The starting design is a 72-residue minibinder of three helices, modelled with its second and third helices lying against a largely helical surface of its target, a terminase. All structures and binding effects described here are computed, and none has been measured.

Target sequence: MVVKKVYTKAERITREERRLKRNYKDIQKDKSAVVEGLIRRAAFMRATLEDMEIDLDNGGFVEMFAQGDQEPYERERPVARQYQQMNKNYQSILKQLSDLLPKEPPKQKEDDGFDSFVMQCG

Starting binder: SEEERERRRAERRRRAEEIAREARELIKKHRAAGNDQVARVLEYLAESLLRFGPNSDAQNDEYEKLIRRFAS

Predicted complex (target, then binder):
């Protein structure tokens, strides 16, 4: 029986880095440093987004705000804005990682193991 | 209202699940063709979509684009 474990932010970053490295381990050697940097940034951003989600689950994305005697109105909470911005940045990194995948699949002698349609992407 | 926000989140979750089903079919196709790296990337993208898509239509849109880059 496995007991649920609560991971620290640092542990979640390390676990996410390991997971991303498995996904991109066969990238060309000359791109390895770029990939490692992107993975480190993505892992940090994902862990931070997870922490922001706890705040958002407790307080929601909007709040009622009133300034002086004005009638209250809904406004986006600062953490909600930050969450959306970091998600955009995180997705941009995922796009960059996906763009670094091989354009053409590795060739095999007699067994073409790759989807030949990928070779036509241009 | 909170009820409206919950309804919208549920709608976004259903959309994310539809896109994830598409991704799972792509995963099967790529694994059958021997494209294990692409399949692992798609699994990661689908997981991220299910995690973050319920909170934003814009998130769902971008993950759908990323996943569809691998459609044949």
């Amino acid at each position: 029986m496995v007991v649920k474990k609560v991971y620290t932010k640092a542990e979640r970053i390390t676990r996410e880095e390991r997971r991303l490295k498995r996904n991109y381990k066969d990238i060309q050697k000359d791109k390895s440093a770029v990939v490692e940097g992107l993975i480190r940034r993505a892992a940090f951003m994902r862990a931070t987004l997870e922490d922001m989600e706890i705040d958002l689950d407790n307080g929601g994305f909007v709040e009622m705000f009133a300034q002086g005697d004005q009638e209250p109105y809904e406004r986006e909470r600062p953490v909600a804005r930050q969450y959306q911005q970091m998600n955009k940045n995180y997705q941009s990194i995922l796009k960059q990682l996906s763009d670094l995948l091989p354009k053409e699949p590795p060739k095999q002698k007699e067994d073409d193991g790759f989807d030949s349609f990928v070779m036509q992407c241009g | 209202s909170e009820e409206e926000r919950e309804r919208r989140r549920a709608e976004r979750r259903r959309r994310a699940e539809e896109i994830a089903r598409e991704a799972r079919e792509l995963i099967k196709k790529h694994r059958a063709a021997g494209n294990d790296q692409v399949a692992r990337v798609l699994e990661y993208l689908a997981e991220s979509l299910l995690r973050f898509g319920p909170n934003s239509d814009a998130q769902n849109d971008e993950y759908e684009k990323l996943i569809r880059r691998f459609a044949s």

Binder helix 2 supplies most of the interface. Its Tyr44 rests against target Glu16, Arg19, Leu20 and Leu94, and its Phe52 against target Arg46, Leu49, Glu53 and Tyr90, while its Glu47 and Arg51 form salt bridges nearby. Helix 3 follows the target from Gln91 to Leu101, and helix 1 reaches target Glu74 through binder Arg5. Each variant is compared with its parent, the best design up to that point.

Introduced into the starting design, S1A/R5S/R69Y produces a large loss in predicted binding. Binder position 1 has no lasting contact in either form. Ser5 gives up the salt bridge to target Glu74, and Tyr69 trades the bridge to target Asp99 for packing against Ser98, Asp99 and Lys103 and a backbone hydrogen bond to that lysine. The new contacts may not repay the lost charge pairing, but no single mutation can be blamed.

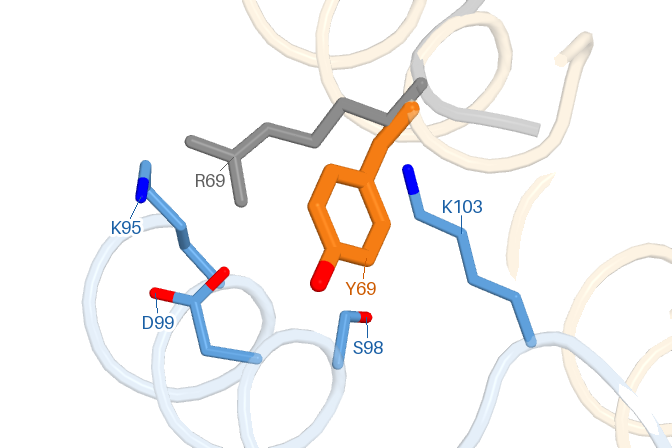
R69Y near target Lys95, Ser98, Asp99 and Lys103, with the old side chain gray, the new one orange and target residues blue. Here and below, any dashes link polar atoms that lie close in one sampled model; the text goes by what most predictions agree on, which may be fewer bonds.

Introducing E47Q into the binder decreases its predicted affinity. The helix 2 glutamate forms a salt bridge with target Arg19, whereas glutamine offers the same arginine only a hydrogen bond. The side chains are nearly equal in size, so the negative charge itself seems to be useful here.

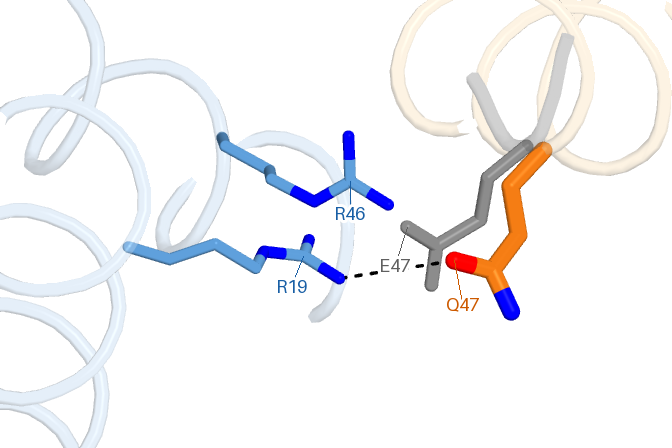
E47Q beside target Arg19 and Arg46.

Following R40K/E62A/F70Y, computed affinity falls far below the parent's. In the parent, binder Arg40 only grazes the target around Asn23, Glu62 leans on target Gln91, and Phe70 covers target Leu101. The variant cannot be placed reliably on the target, so its contacts are unknown. Shortening residue 62 or adding a hydroxyl to a nonpolar contact could each weaken the hold of helix 3.

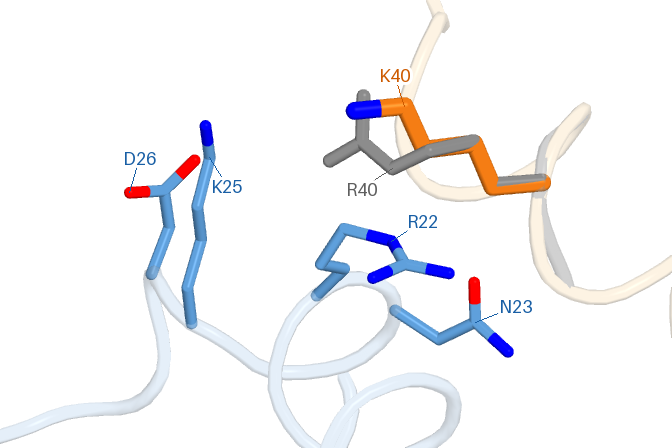
R40K overlaid on the parent's pose, near target Arg22, Asn23, Lys25 and Asp26.

The sequence containing E2R/R69K is predicted to bind more tightly and becomes the parent. Binder residue 2 makes no persistent contact before or after. On helix 3, Lys69 keeps the salt bridge to target Asp99 without the close approach to positively charged target Lys95 that arginine made. Reduced repulsion may contribute, though its effect cannot be separated from the charge reversal at position 2.

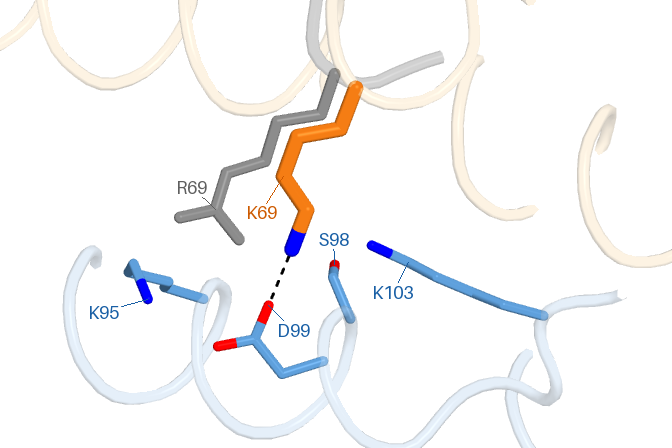
R69K among target Lys95, Ser98, Asp99 and Lys103.

Introduced into this parent, S48M/E62L produces a large loss in modelled binding, and no dependable complex emerges. Binder Ser48, in the middle of the helix 2 face, had been hydrogen bonding to target Arg46 and Tyr90. Methionine cannot reproduce those bonds and may be too long for the space. Leu62 also puts a nonpolar group where glutamate met target Gln91, so the cost may be shared.

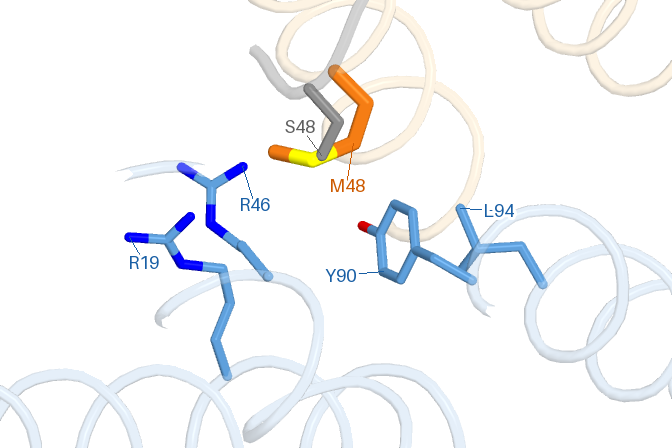
S48M with target Arg19, Arg46, Tyr90 and Leu94.

Introducing Q37M increases the binder's predicted affinity, and the mutation is carried forward. Near the start of helix 2, Gln37 touched target Leu101 and hydrogen bonded to the backbone of target Asn23. Methionine keeps the leucine contact and spreads onto target Tyr24, Asp26 and Ile27, while binder Arg40 takes over the backbone bond and pairs with target Asp26. A flexible nonpolar chain appears to suit this partly hydrophobic patch better than an amide.

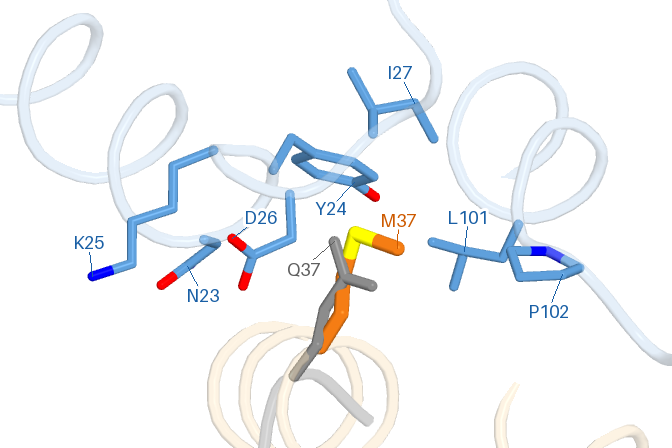
Q37M with target Asn23, Tyr24, Asp26, Ile27 and Leu101.

Following L45R, computed affinity drops sharply relative to the parent. Binder Leu45 on helix 2 sits against target Leu94. Arginine retains that contact and adds a hydrogen bond to target Ser98, but binder Tyr63 loses its packing with target Gln91 and Leu94, and binder Asn55 leaves target Phe61. Fitting a long, charged chain here probably disturbs more than the new bond is worth.

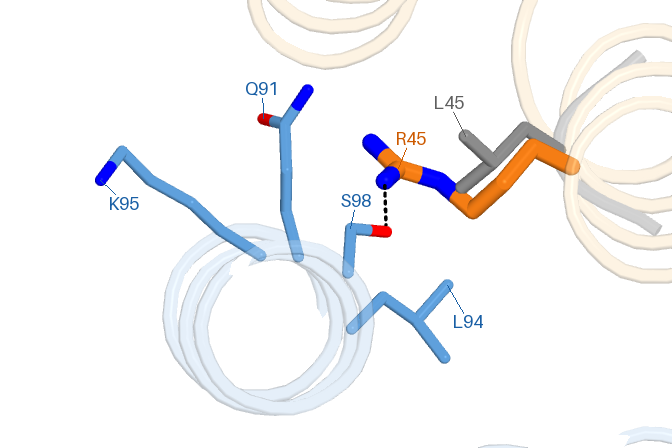
L45R next to target Gln91, Leu94, Lys95 and Ser98.

The sequence containing M37W/Y44Q/Y63S is predicted to bind far more loosely, with no trustworthy placement. It removes two aromatic rings that both met target Leu94, including binder Tyr44, which also hydrogen bonded to target Glu16 and Tyr90. It also puts a rigid indole where Met37 lay against target Tyr24 and Ile27. Lost packing and crowding are both plausible causes.

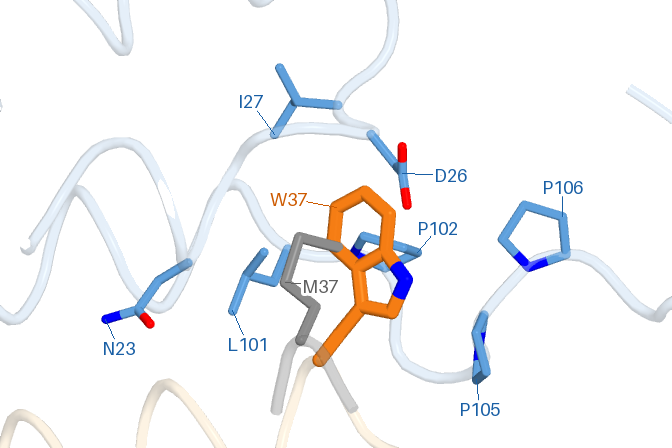
M37W near target Asn23, Asp26, Ile27, Leu101 and Pro102.

Introduced into the parent, Y44R/R51H/Q59E produces a large predicted loss and leaves the binding geometry unresolved. Arginine replaces the binder's Tyr44 ring beside target Arg19 and Leu20, where a positive charge is likely unwelcome. His51 is unlikely to preserve the salt bridge to target Glu53, and Glu59 adds a charge where the binder's loop touched target Asn87. Their separate effects are unknown.

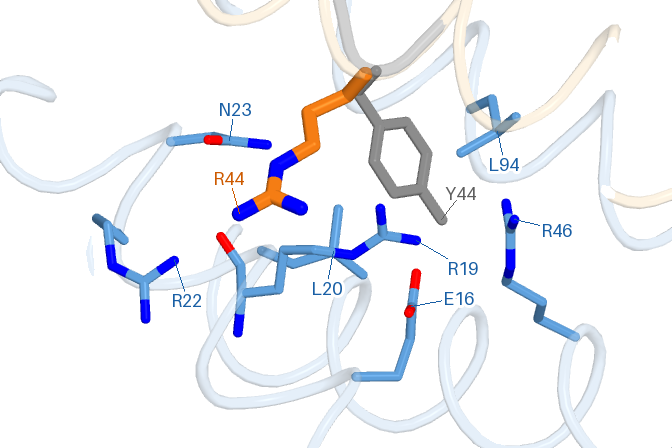
Y44R overlaid on the parent's pose, with target Glu16, Arg19, Leu20 and Leu94.

Introducing R5H/F52N greatly decreases modelled affinity, and the binder finds no convincing position. In the parent, Phe52 lies on target Leu49 and Tyr90 and alongside Arg46 and Glu53, a surface that a small, polar asparagine would cover poorly. That is a reasonable explanation, although the arginine that paired with target Glu74 is removed at the same time.

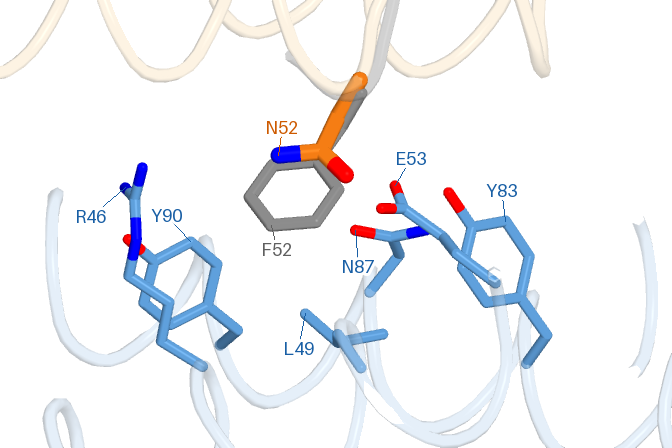
F52N overlaid on the parent's pose, with target Arg46, Leu49, Glu53 and Tyr90.

Following L26I/V41H/Q59N, predicted affinity increases, and all three mutations pass into the new parent. Binder Val41 touched target Tyr24 and Leu101. Histidine keeps both, extends to target Leu97 and Ser98, and hydrogen bonds to Tyr24 and Ser98. Binder residue 26 has no steady contact in either form, and Asn59 lets go of target Asn87. A ring that both fills space and finds polar partners is the most visible gain, but it is not tested alone.

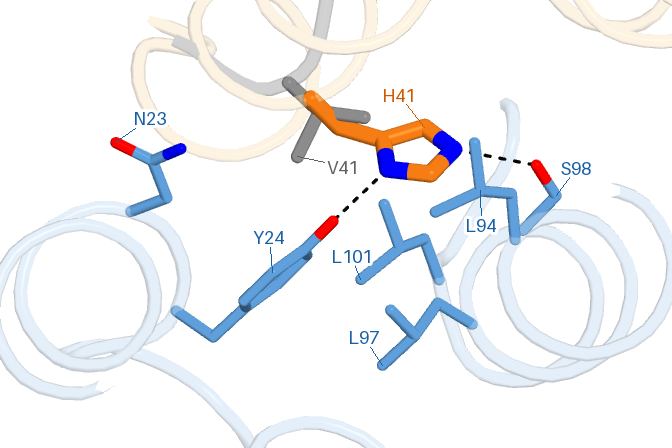
V41H among target Tyr24, Leu97, Ser98 and Leu101.

The sequence containing F52R/N55H/F70W is expected to bind much more loosely, and its modelled complex is too uncertain to read. Arg52 would bring a positive charge next to target Arg46 in place of a well-packed ring. His55 alters the contact with target Phe61 and Tyr83, and Trp70 enlarges a side chain already against target Ser98, Leu101 and Lys103. Any of these could contribute.

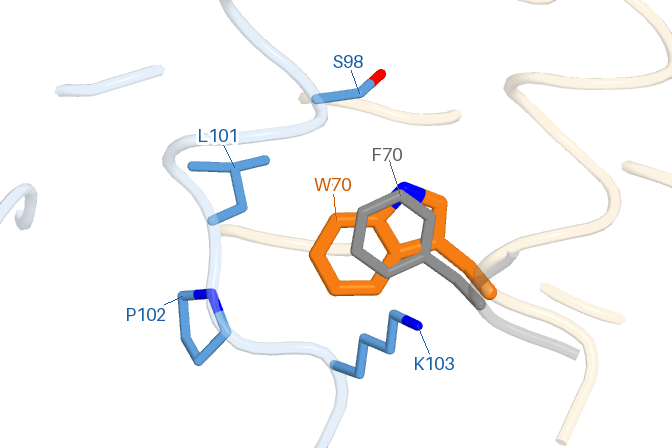
F70W overlaid on the parent's pose, near target Ser98, Leu101, Pro102 and Lys103.

Introduced into the parent, N55W/S56Q/E62Q produces essentially no net change in predicted binding and is not kept. At the end of helix 2, Trp55 retains target Phe61 and Tyr83 and reaches Glu53, Leu56 and Asp57. However, binder residues 55 and 56 both lose hydrogen bonds to target Gln84, with Gln56 packing there instead. Gln62 meets target Gln91 as glutamate did. Broader packing may roughly offset the lost polar contacts.

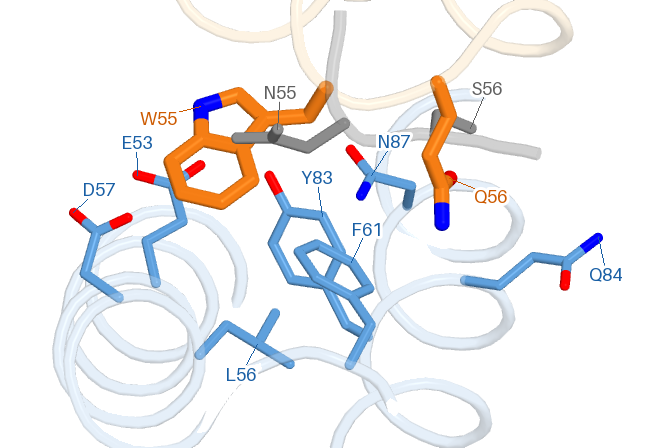
N55W and S56Q with target Glu53, Leu56, Asp57, Phe61, Tyr83 and Gln84.

Introducing N55F/K69R leaves computed affinity about the same, so the parent stands. Phe55 rests on target Phe61 and Tyr83 as asparagine did, but the hydrogen bonds from binder residues 55 and 56 to target Gln84 disappear again. Arg69 keeps the bridge to target Asp99 and returns to the vicinity of target Lys95. That like-charge approach is apparently either a minor cost or compensated here.

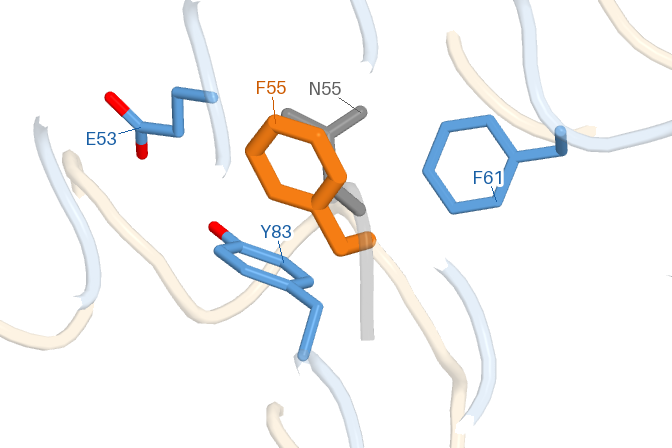
N55F beside target Glu53, Phe61 and Tyr83.

Following R5K, predicted affinity is roughly maintained, and the parent is retained. Binder Arg5 lies against target Val62 and pairs with target Glu74, whereas lysine merely brushes the valine. Losing the salt bridge at so little cost suggests that this helix 1 contact is peripheral.

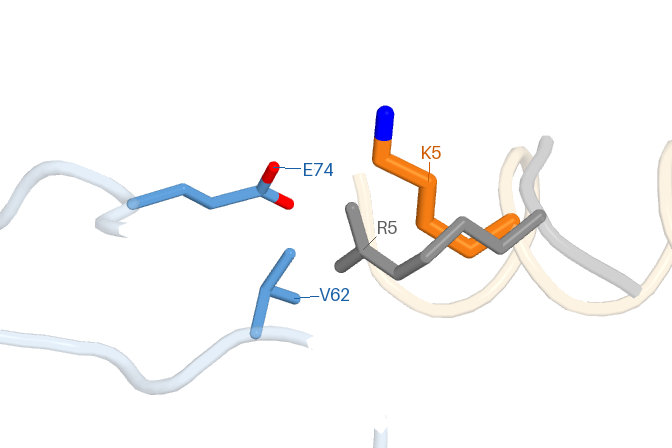
R5K near target Val62 and Glu74.

The sequence containing R40N is modelled to bind about as tightly as the parent and is not adopted. In this parent, binder Arg40 touches target Asn23 and sits near the like charge of target Lys25. Asparagine keeps the contact and removes the charge, so the position seems not to need a long, basic side chain.

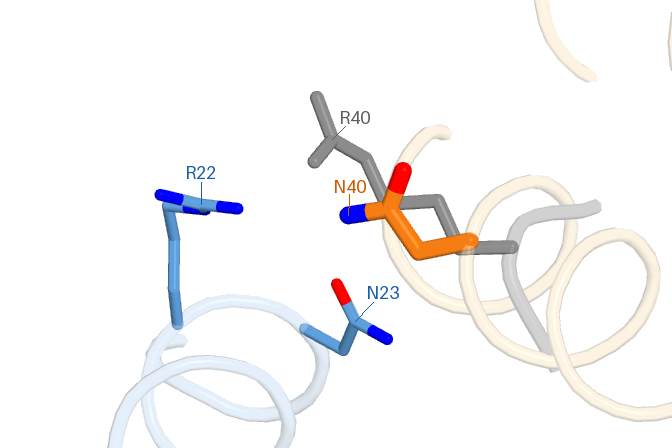
R40N beside target Arg22 and Asn23.

Introduced into the parent, H41R produces a large loss in predicted binding, with no reliable bound arrangement. Here a single mutation is responsible. Valine and histidine both fit between target Tyr24 and Leu101, and histidine adds hydrogen bonds. Arginine can also donate such bonds, but its length and charge are probably too much for this mostly nonpolar site.

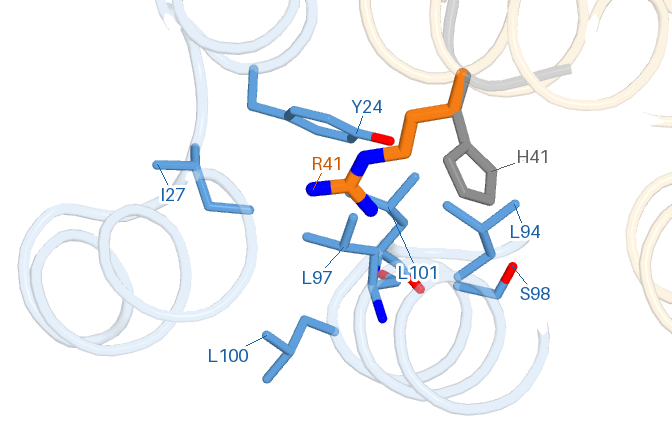
H41R overlaid on the parent's pose, among target Tyr24, Leu97, Ser98 and Leu101.

Introducing N35H/N55W/F70H greatly decreases computed affinity, and the variant has no well-defined place on the target. In the parent, loop residue Asn35 touches target Pro105 and Phe70 packs around target Leu101. Trp55 was tolerated with different partners, which points tentatively to the histidines. A smaller, more polar ring at binder position 70 may cover the leucine poorly.

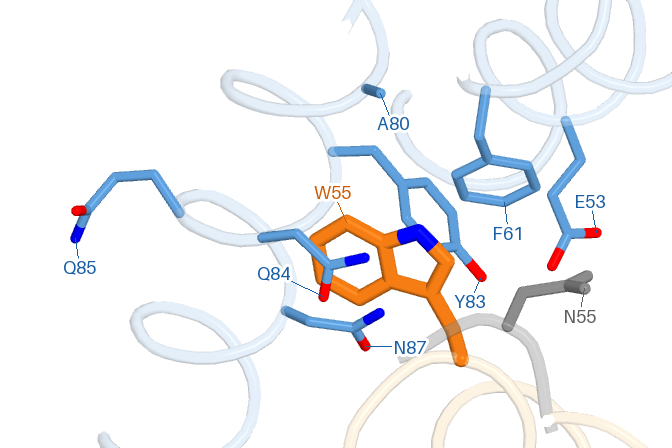
N55W overlaid on the parent's pose, near target Glu53, Phe61, Tyr83 and Gln84.

The best design overall carries E2R/L26I/Q37M/V41H/Q59N/R69K and is predicted to bind far better than the starting design.

Final binder: SREERERRRAERRRRAEEIAREAREIIKKHRAAGNDMVARHLEYLAESLLRFGPNSDANNDEYEKLIRKFAS

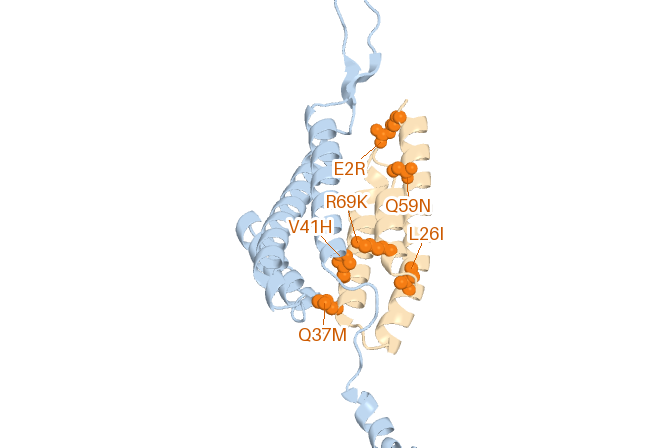
The final complex, with the target pale blue, the binder pale orange and side chains that differ from the start as orange spheres.

For this target, the predictions favor a binder anchored by helix 2. They prefer a flexible nonpolar methionine at position 37 and a compact, hydrogen-bonding ring at 41, both facing target Tyr24 and Leu101, although histidine's gain comes with other mutations. Further along, the best design keeps aromatic Tyr44 and Phe52, nonpolar Leu45, small polar Ser48, and a negative charge at 47 for target Arg19. On helix 3 it keeps aromatic Tyr63 and Phe70 and a positive charge at 69 for target Asp99. Single mutations support the choices at binder positions 37, 45 and 47, while the case for 44, 48, 52 and helix 3 rests on contacts and combined changes.

Binder positions 5, 40, 55, 56 and 62 accept some substitutions without a predicted gain, even when the contact surface grows. The predictions argue against arginine at 41 or 45, against neutralizing Glu47 and, less directly, against adding bulk at 48 or trading the interface's aromatic rings for polar or charged side chains.